Minibinder design against a HigB family toxin

This site on a HigB family toxin, from a type II toxin-antitoxin system, posed a mixed chemical problem: a binder had to cover exposed isoleucines while accommodating the charged side chains and backbone groups around them.

Target sequence: MKPIRNLIDEIENGNFESPQELIKTRPDADCVHGGEFYFFDINIHRTLILIEFEENGAATIVWAGNHDDYELTFKNNRKVIKKWLRDNDWI

Starting design, an 89-residue minibinder: SLEDLELTGDFSPEQREFLIRRYAFLDEFEDAVNAAIAAGDPNALEMEQDLVAAFRALKRFKDDPSEENYRAAQREYRRRRLRYLRYRQ

Modelled complex:
Amino acid sequence: MKPIRNLIDEIENGNFESPQELIKTRPDADCVHGGEFYFFDINIHRTLILIEFEENGAATIVWAGNHDDYELTFKNNRKVIKKWLRDNDWI
Amino acid sequence: SLEDLELTGDFSPEQREFLIRRYAFLDEFEDAVNAAIAAGDPNALEMEQDLVAAFRALKRFKDDPSEENYRAAQREYRRRRLRYLRYRQ
């Protein structure tokens, strides 16, 4: 299975009850807000996923882009990421 | 991948052919999504969301082969394929 679908399948089949369980399985998960928003590196690009642990680990694709798009959009900065999430009505 | 697709005996020949062809489409679609993301294509996010939606519906039918889930997988395929063809233009 190719990397994007494999990641989604892994999150949904993993039945993760907490961020700690997710990180044990996917140590590359980078939590950036609220225990529920995670960046994953997929090949040469990043995907931001909302994982709702109370909804059986439901995964929502929030953002995707190459590394240049990531730096331009989020400036590698947690405060900028939070503002972006708020401006786009995710929080 | 298509080689990893395991079909058990709960599918009609028509449904089995549908699953095989649609998993093959998802392989092509994911390659296109990766290329779009790498290129900074403004449609890349929507393409990834479409890929995931099509995959979910197909997997739900594979895992729970009801007529309702079959029809849902067919609808999601038709909808997402049309959008994919528009992105290519």
């Amino acid at each position: 299975m190719k990397p994007i679908r494999n990641l989604i399948d892994e999150i949904e089949n993993g039945n993760f009850e907490s961020p700690q369980e997710l990180i044990k399985t996917r140590p590359d998960a980078d939590c950036v807000h609220g225990g529920e928003f995670y960046f994953f590196d997929i090949n040469i690009h990043r995907t931001l996923i909302l994982i709702e642990f109370e909804e059986n680990g439901a995964a929502t694709i929030v953002w995707a882009g190459n590394h240049d798009d990531y730096e331009l959009t989020f400036k590698n900065n947690r405060k900028v990421i939070k503002k972006w999430l708020r401006d786009n009505d995710w929080i | 991948s298509l080689e990893d697709l395991e079909l058990t005996g709960d599918f009609s020949p028509e449904q089995r052919e549908f699953l095989i062809r649609r998993y093959a489409f998802l392989d092509e679609f994911e390659d296109a999504v990766n290329a779009a993301i790498a290129a900074g294509d403004p449609n890349a996010l929507e393409m990834e969301q479409d890929l995931v939606a099509a995959f979910r519906a197909l997997k739900r039918f594979k895992d729970d082969p009801s007529e309702e889930n079959y029809r849902a997988a067919q609808r999601e395929y038709r909808r997402r394929r049309l959008r994919y063809l528009r992105y290519r233009q």

Every structure here was predicted, and every binding outcome was inferred from those models without measurement. Each trial altered the current lead, meaning the best design so far, and its substitutions were kept only after a predicted gain. Substituted positions always belong to the binder.

1. E to W at position 30 replaced a first-helix glutamate that touched target K2 and I4, hydrogen-bonded to the I4 and R5 backbone, and formed a salt bridge with R5. The result was a large predicted loss. No reliable binding pose emerged, probably because tryptophan could neither accept those hydrogen bonds nor supply the charge.

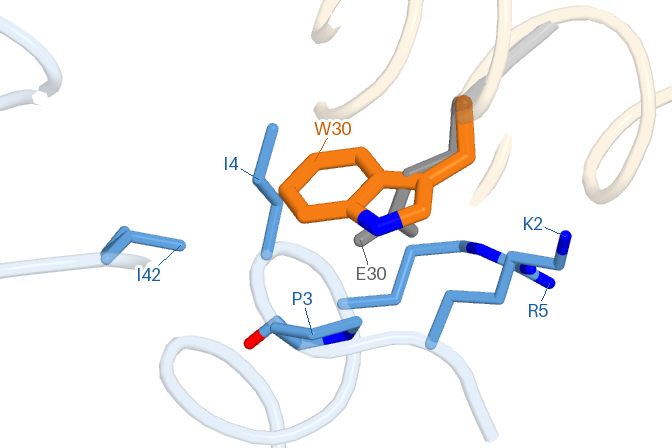
E to W at position 30, overlaid on the earlier pose, with the old side chain gray, the new one orange, and target residues including K2, I4 and R5 blue. These views use one predicted model apiece and draw its polar contacts as dashes; the text counts only contacts that most of the models share.

2. This trial combined D to S at position 31, I to E at 37 and A to G at 39. D31 had paired with target K2, I37 had touched target H45, G65 and N66, and A39 had grazed N66. A large predicted loss followed, leaving the binder's placement uncertain. The missing salt bridge or the new charge at a packing position may have contributed.

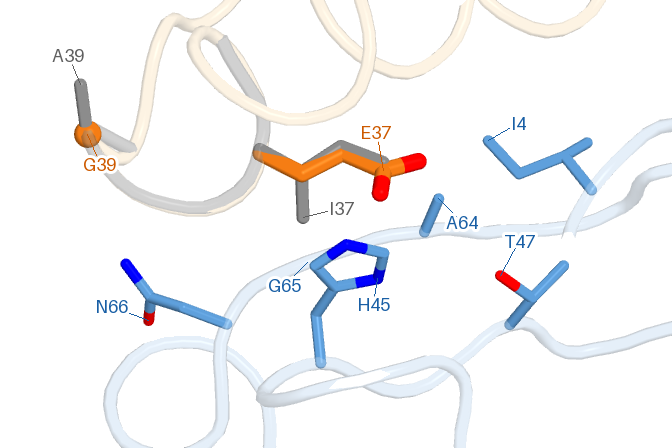
I to E at position 37 and A to G at 39, overlaid near target H45, G65 and N66.

3. D to H at position 27 changed an aspartate that lay against target K2 and paired with R5. It brought a large predicted loss, with no dependable pose. Mostly neutral histidine presumably could not replace an acid beside these basic residues.

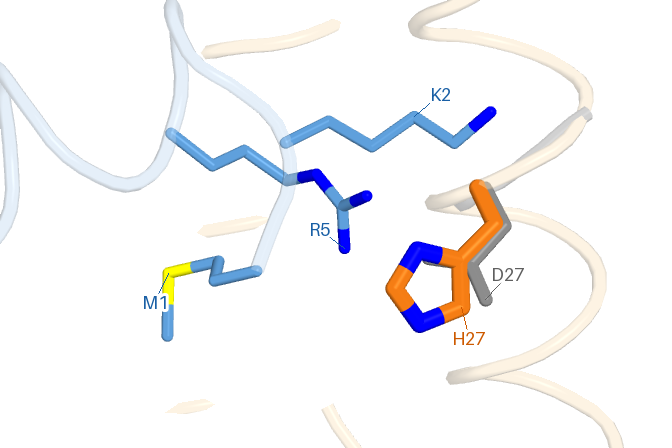
D to H at position 27, overlaid near target M1, K2 and R5.

4. The substitutions were L to V at position 26, A to L at 38 and L to P at 45, where the old residues had contacted target R5, N66 and W63, respectively. The predicted loss was large and the complex poorly defined. Proline may have disrupted the binder's second helix, although its effect was not isolated.

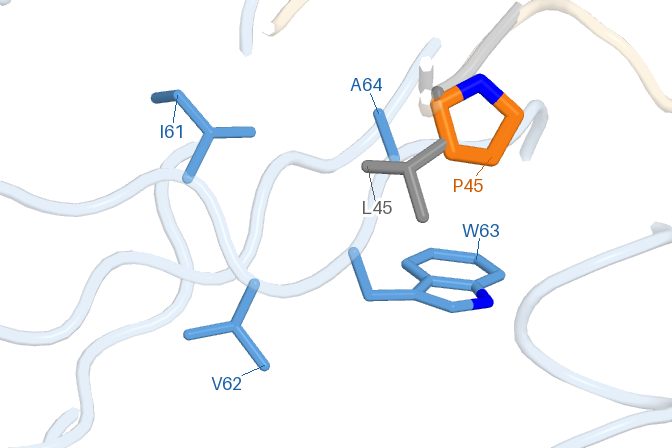
L to P at position 45, overlaid near target W63.

5. D to Y at position 27, I to L at 37, L to W at 45 and R to L at 56 came together. D27 and R56 had formed salt bridges with target R5 and E12, while I37 and L45 had rested on target H45 and W63. The set produced a large predicted loss and no trustworthy pose. Removing charge pairs from both helices was one plausible cause.

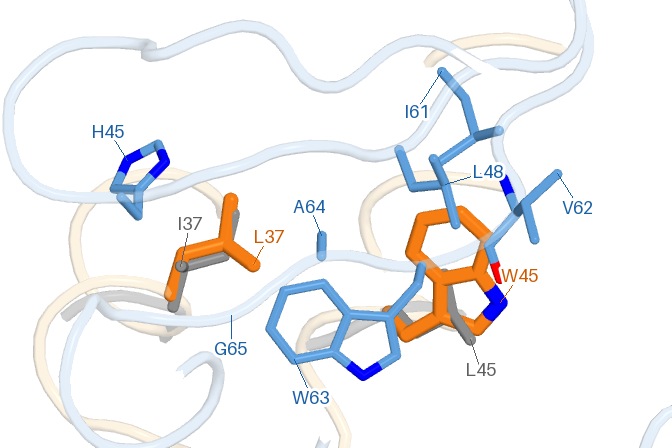
I to L at position 37 and L to W at 45, overlaid near target H45 and W63.

6. L to M at position 26, E to D at 30 and L to V at 45 altered residues lying against target R5, I4 and W63, respectively. Though conservative, they gave a large predicted loss, with the interface unresolved. The shorter aspartate may have failed to reach the target backbone, but the other substitutions could also have mattered.

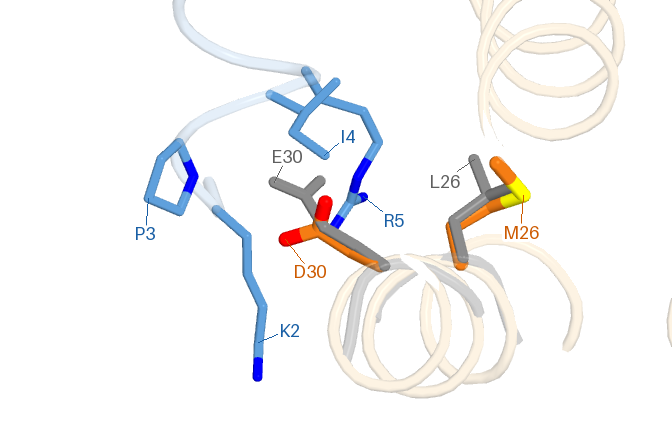
E to D at position 30 and L to M at 26, overlaid near target I4 and R5.

7. This trial joined L to W at position 26, E to W at 30 and E to M at 48. L26 and E30 had both contacted target R5, while E48 had touched target I4 and I61 and hydrogen-bonded to T47. A large predicted loss resulted, without a credible pose. Tryptophan at 30 had done the same alone, so the other substitutions could not be judged.

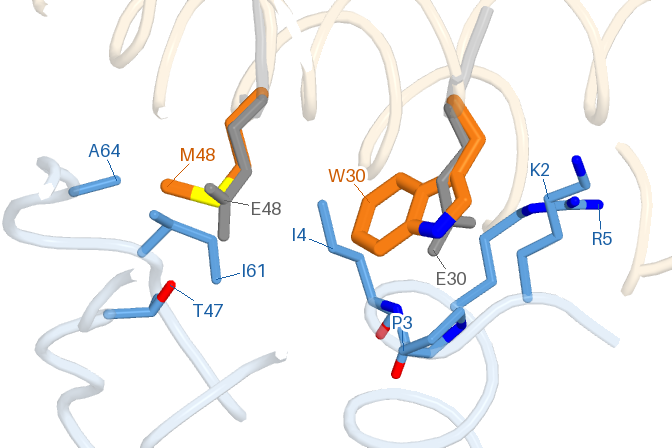
E to W at position 30 and E to M at 48, overlaid near target I4, R5, T47 and I61.

8. I to Y at position 37 replaced a residue that sat against target H45 and G65 and made a backbone hydrogen bond to N66. The predicted loss was large. The binder could not be placed reliably, suggesting that a bulky aromatic ring fitted poorly so near the target backbone.

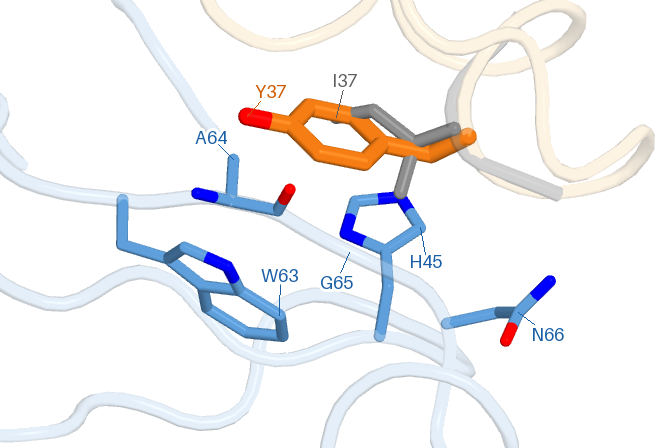
I to Y at position 37, overlaid near target H45, G65 and N66.

9. Q to R at position 49 changed a second-helix glutamine that touched target I61 and hydrogen-bonded to its backbone. A predicted gain made this the current lead. R49 kept those contacts and also bonded to the backbone of target V62, probably because arginine offered greater reach and more hydrogen-bond donors.

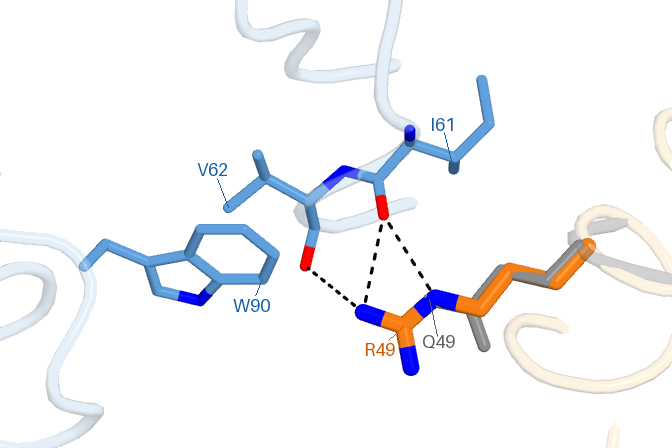
Q to R at position 49, with target I61, V62 and W90.

10. D to G at position 31, I to G at 37 and R to W at 56 replaced the salt-bridge partners of target K2 and E12 and a side chain covering target H45. The outcome was a large predicted loss with no settled pose. Besides giving up side-chain contacts, the glycines may have loosened the first helix.

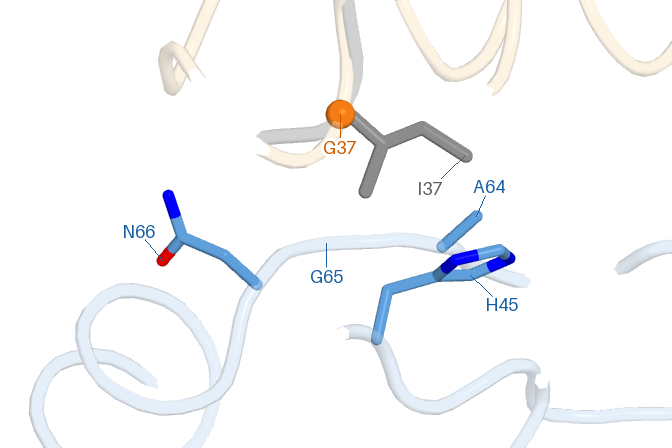
I to G at position 37, overlaid near target H45 and G65.

11. The substitutions were D to A at position 27, E to P at 30 and I to V at 37. Both acids had paired with target R5, and I37 had met target H45 and G65. This variant showed a large predicted loss, and its docking was uncertain. Likely contributors were the missing acids and a proline within the helix.

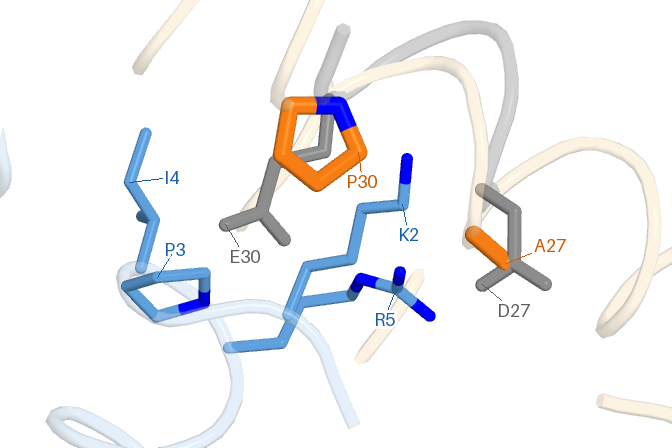
E to P at position 30 and D to A at 27, overlaid near target K2, I4 and R5.

12. D to E at position 4 lengthened a loop residue that hydrogen-bonded to the backbone of target M1. This gave a predicted loss. E4 made no persistent target contact, and binder D27 no longer rested against target K2, suggesting that the shorter acid better suited the local geometry.

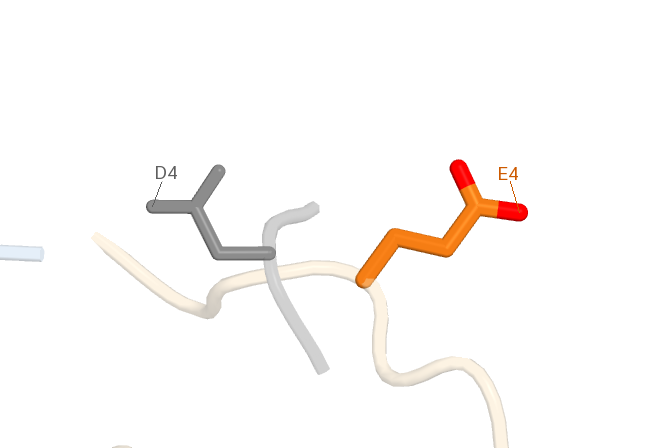
D to E at position 4, with the old binder overlaid on the new pose and no target residue near enough to draw.

13. L to A at position 5, E to M at 48 and D to R at 63 were combined. Only E48 had steadily contacted the target, at I4, T47 and I61. The trial yielded a predicted gain, and all three entered the current lead. M48 gave up the T47 hydrogen bond but nestled against target I4, I61 and A64. R63 brushed target N13, and binder K59 gained a salt bridge with target E12. Better nonpolar packing, better charge matching or both may have helped.

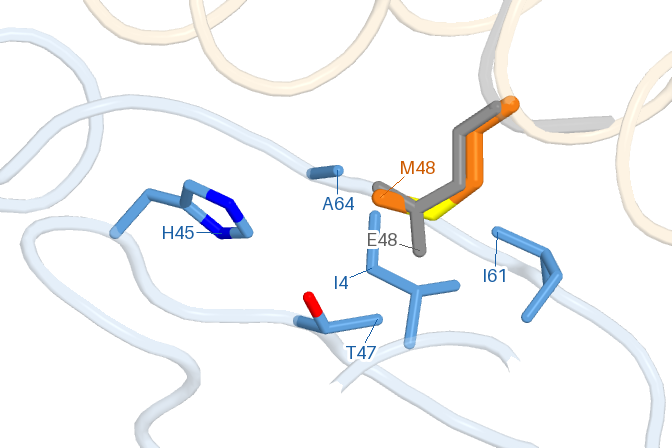
E to M at position 48, with target I4, T47, I61 and A64.

14. V to I at position 33 slightly enlarged a side chain touching target I4. A large predicted loss followed, with no reliable pose. The contacts did not explain why so small a change mattered in this background.

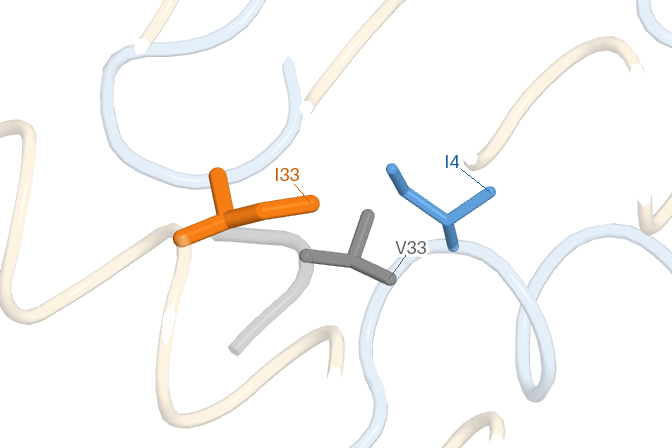
V to I at position 33, with target I4.

15. This trial made D to E at position 27, A to R at 38 and F to L at 55. D27 had paired with target R5, the A38 backbone had bonded to target N66, and F55 had covered target M1, R5, I8 and D9. The predicted loss was large, and no clear interface emerged. Reduced coverage by leucine or a displaced salt bridge could have been responsible.

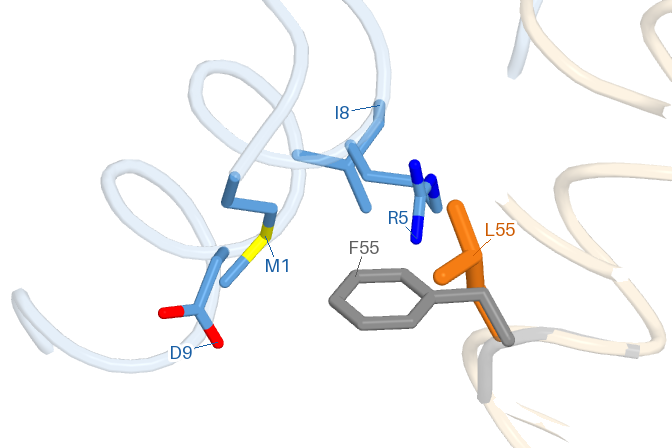
F to L at position 55, overlaid near target M1, R5, I8 and D9.

16. D to E at position 31, M to R at 48, R to K at 56 and K to N at 59 were tried together. M48 had contacted target I4, I61 and A64, and the others had supplied salt bridges to target K2, D9 and E12. They brought a large predicted loss and an uncertain pose. Charge in the nonpolar patch and weaker pairing with the target's acids were both plausible causes.

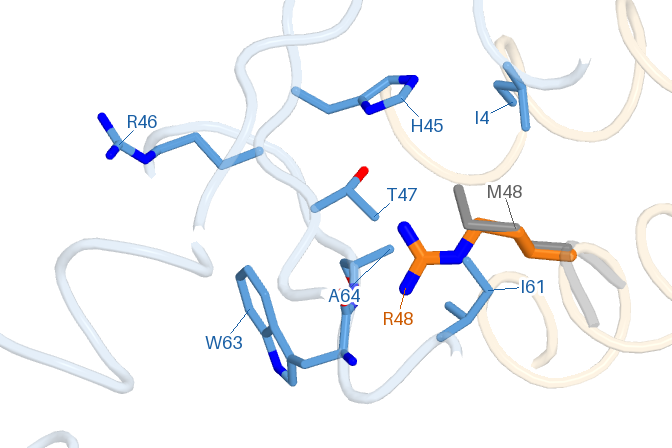
M to R at position 48, overlaid near target I4, I61 and A64.

17. The substitutions were V to I at position 33, N to F at 34, I to L at 37 and K to R at 59. V33 had touched target I4, N34 had hydrogen-bonded to target H45, I37 had met target H45, G65 and N66, and K59 had paired with target D9 and E12. With a predicted gain, this became the current lead. F34 spread across target P3, I4, I42 and H45, L37 added target A64, and I33 and R59 kept their predecessors' partners. Binder R63 gained a salt bridge with target D9, while A38 lost its bond to target N66. Broader nonpolar coverage probably helped, though no substitution could be credited alone. The effect of I33, unfavorable by itself, apparently depended on the accompanying changes.

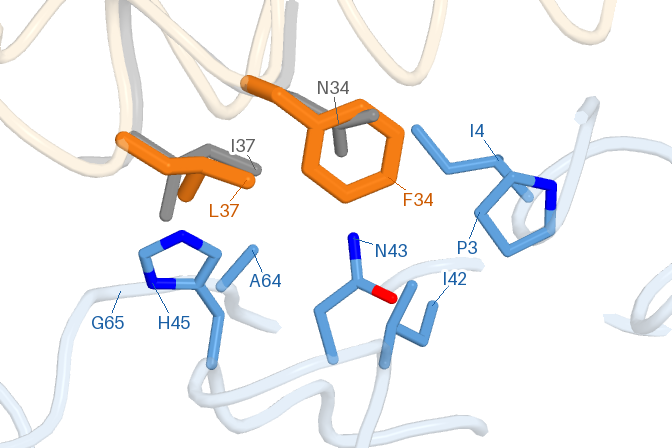
I to L at position 37 and N to F at 34, with target P3, I4, I42, H45 and A64.

Trial 17 gave the best design, a large predicted gain over the start. It carried the new residues A5, I33, F34, L37, M48, R49, R59 and R63.

Final sequence: SLEDAELTGDFSPEQREFLIRRYAFLDEFEDAIFAALAAGDPNALEMMRDLVAAFRALRRFKRDPSEENYRAAQREYRRRRLRYLRYRQ

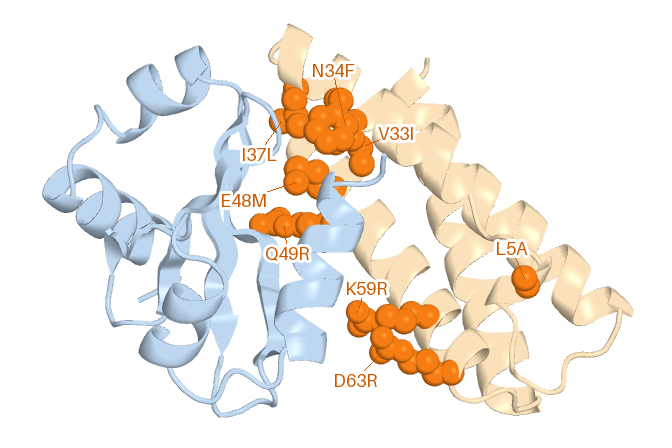
The final complex, with the target pale blue, the binder pale orange and side chains differing from the start as orange spheres.

Overall, the predictions favored two helices presenting a nonpolar center between oppositely charged flanks. Binder I33, F34, M48, L51 and V52 covered the patch around target I4, I8 and I61. Nearby, an aliphatic residue at position 37 met target H45, L45 met target W63, and F55 lay over target R5 and D9. Acids at positions 27 and 30 matched target R5, with E30 also bonding to the target backbone. Arginines at 56, 59 and 63 matched target D9 and E12, and arginine at 49 reached the backbone of target I61 and V62.

The predictions disfavored histidine at 27, tryptophan at 30, tyrosine at 37, glutamate at 4 and isoleucine at 33 introduced alone. Proline or glycine in the contact helices, arginine at 48 and replacements for R56 also looked unfavorable, although these were tested only in combinations.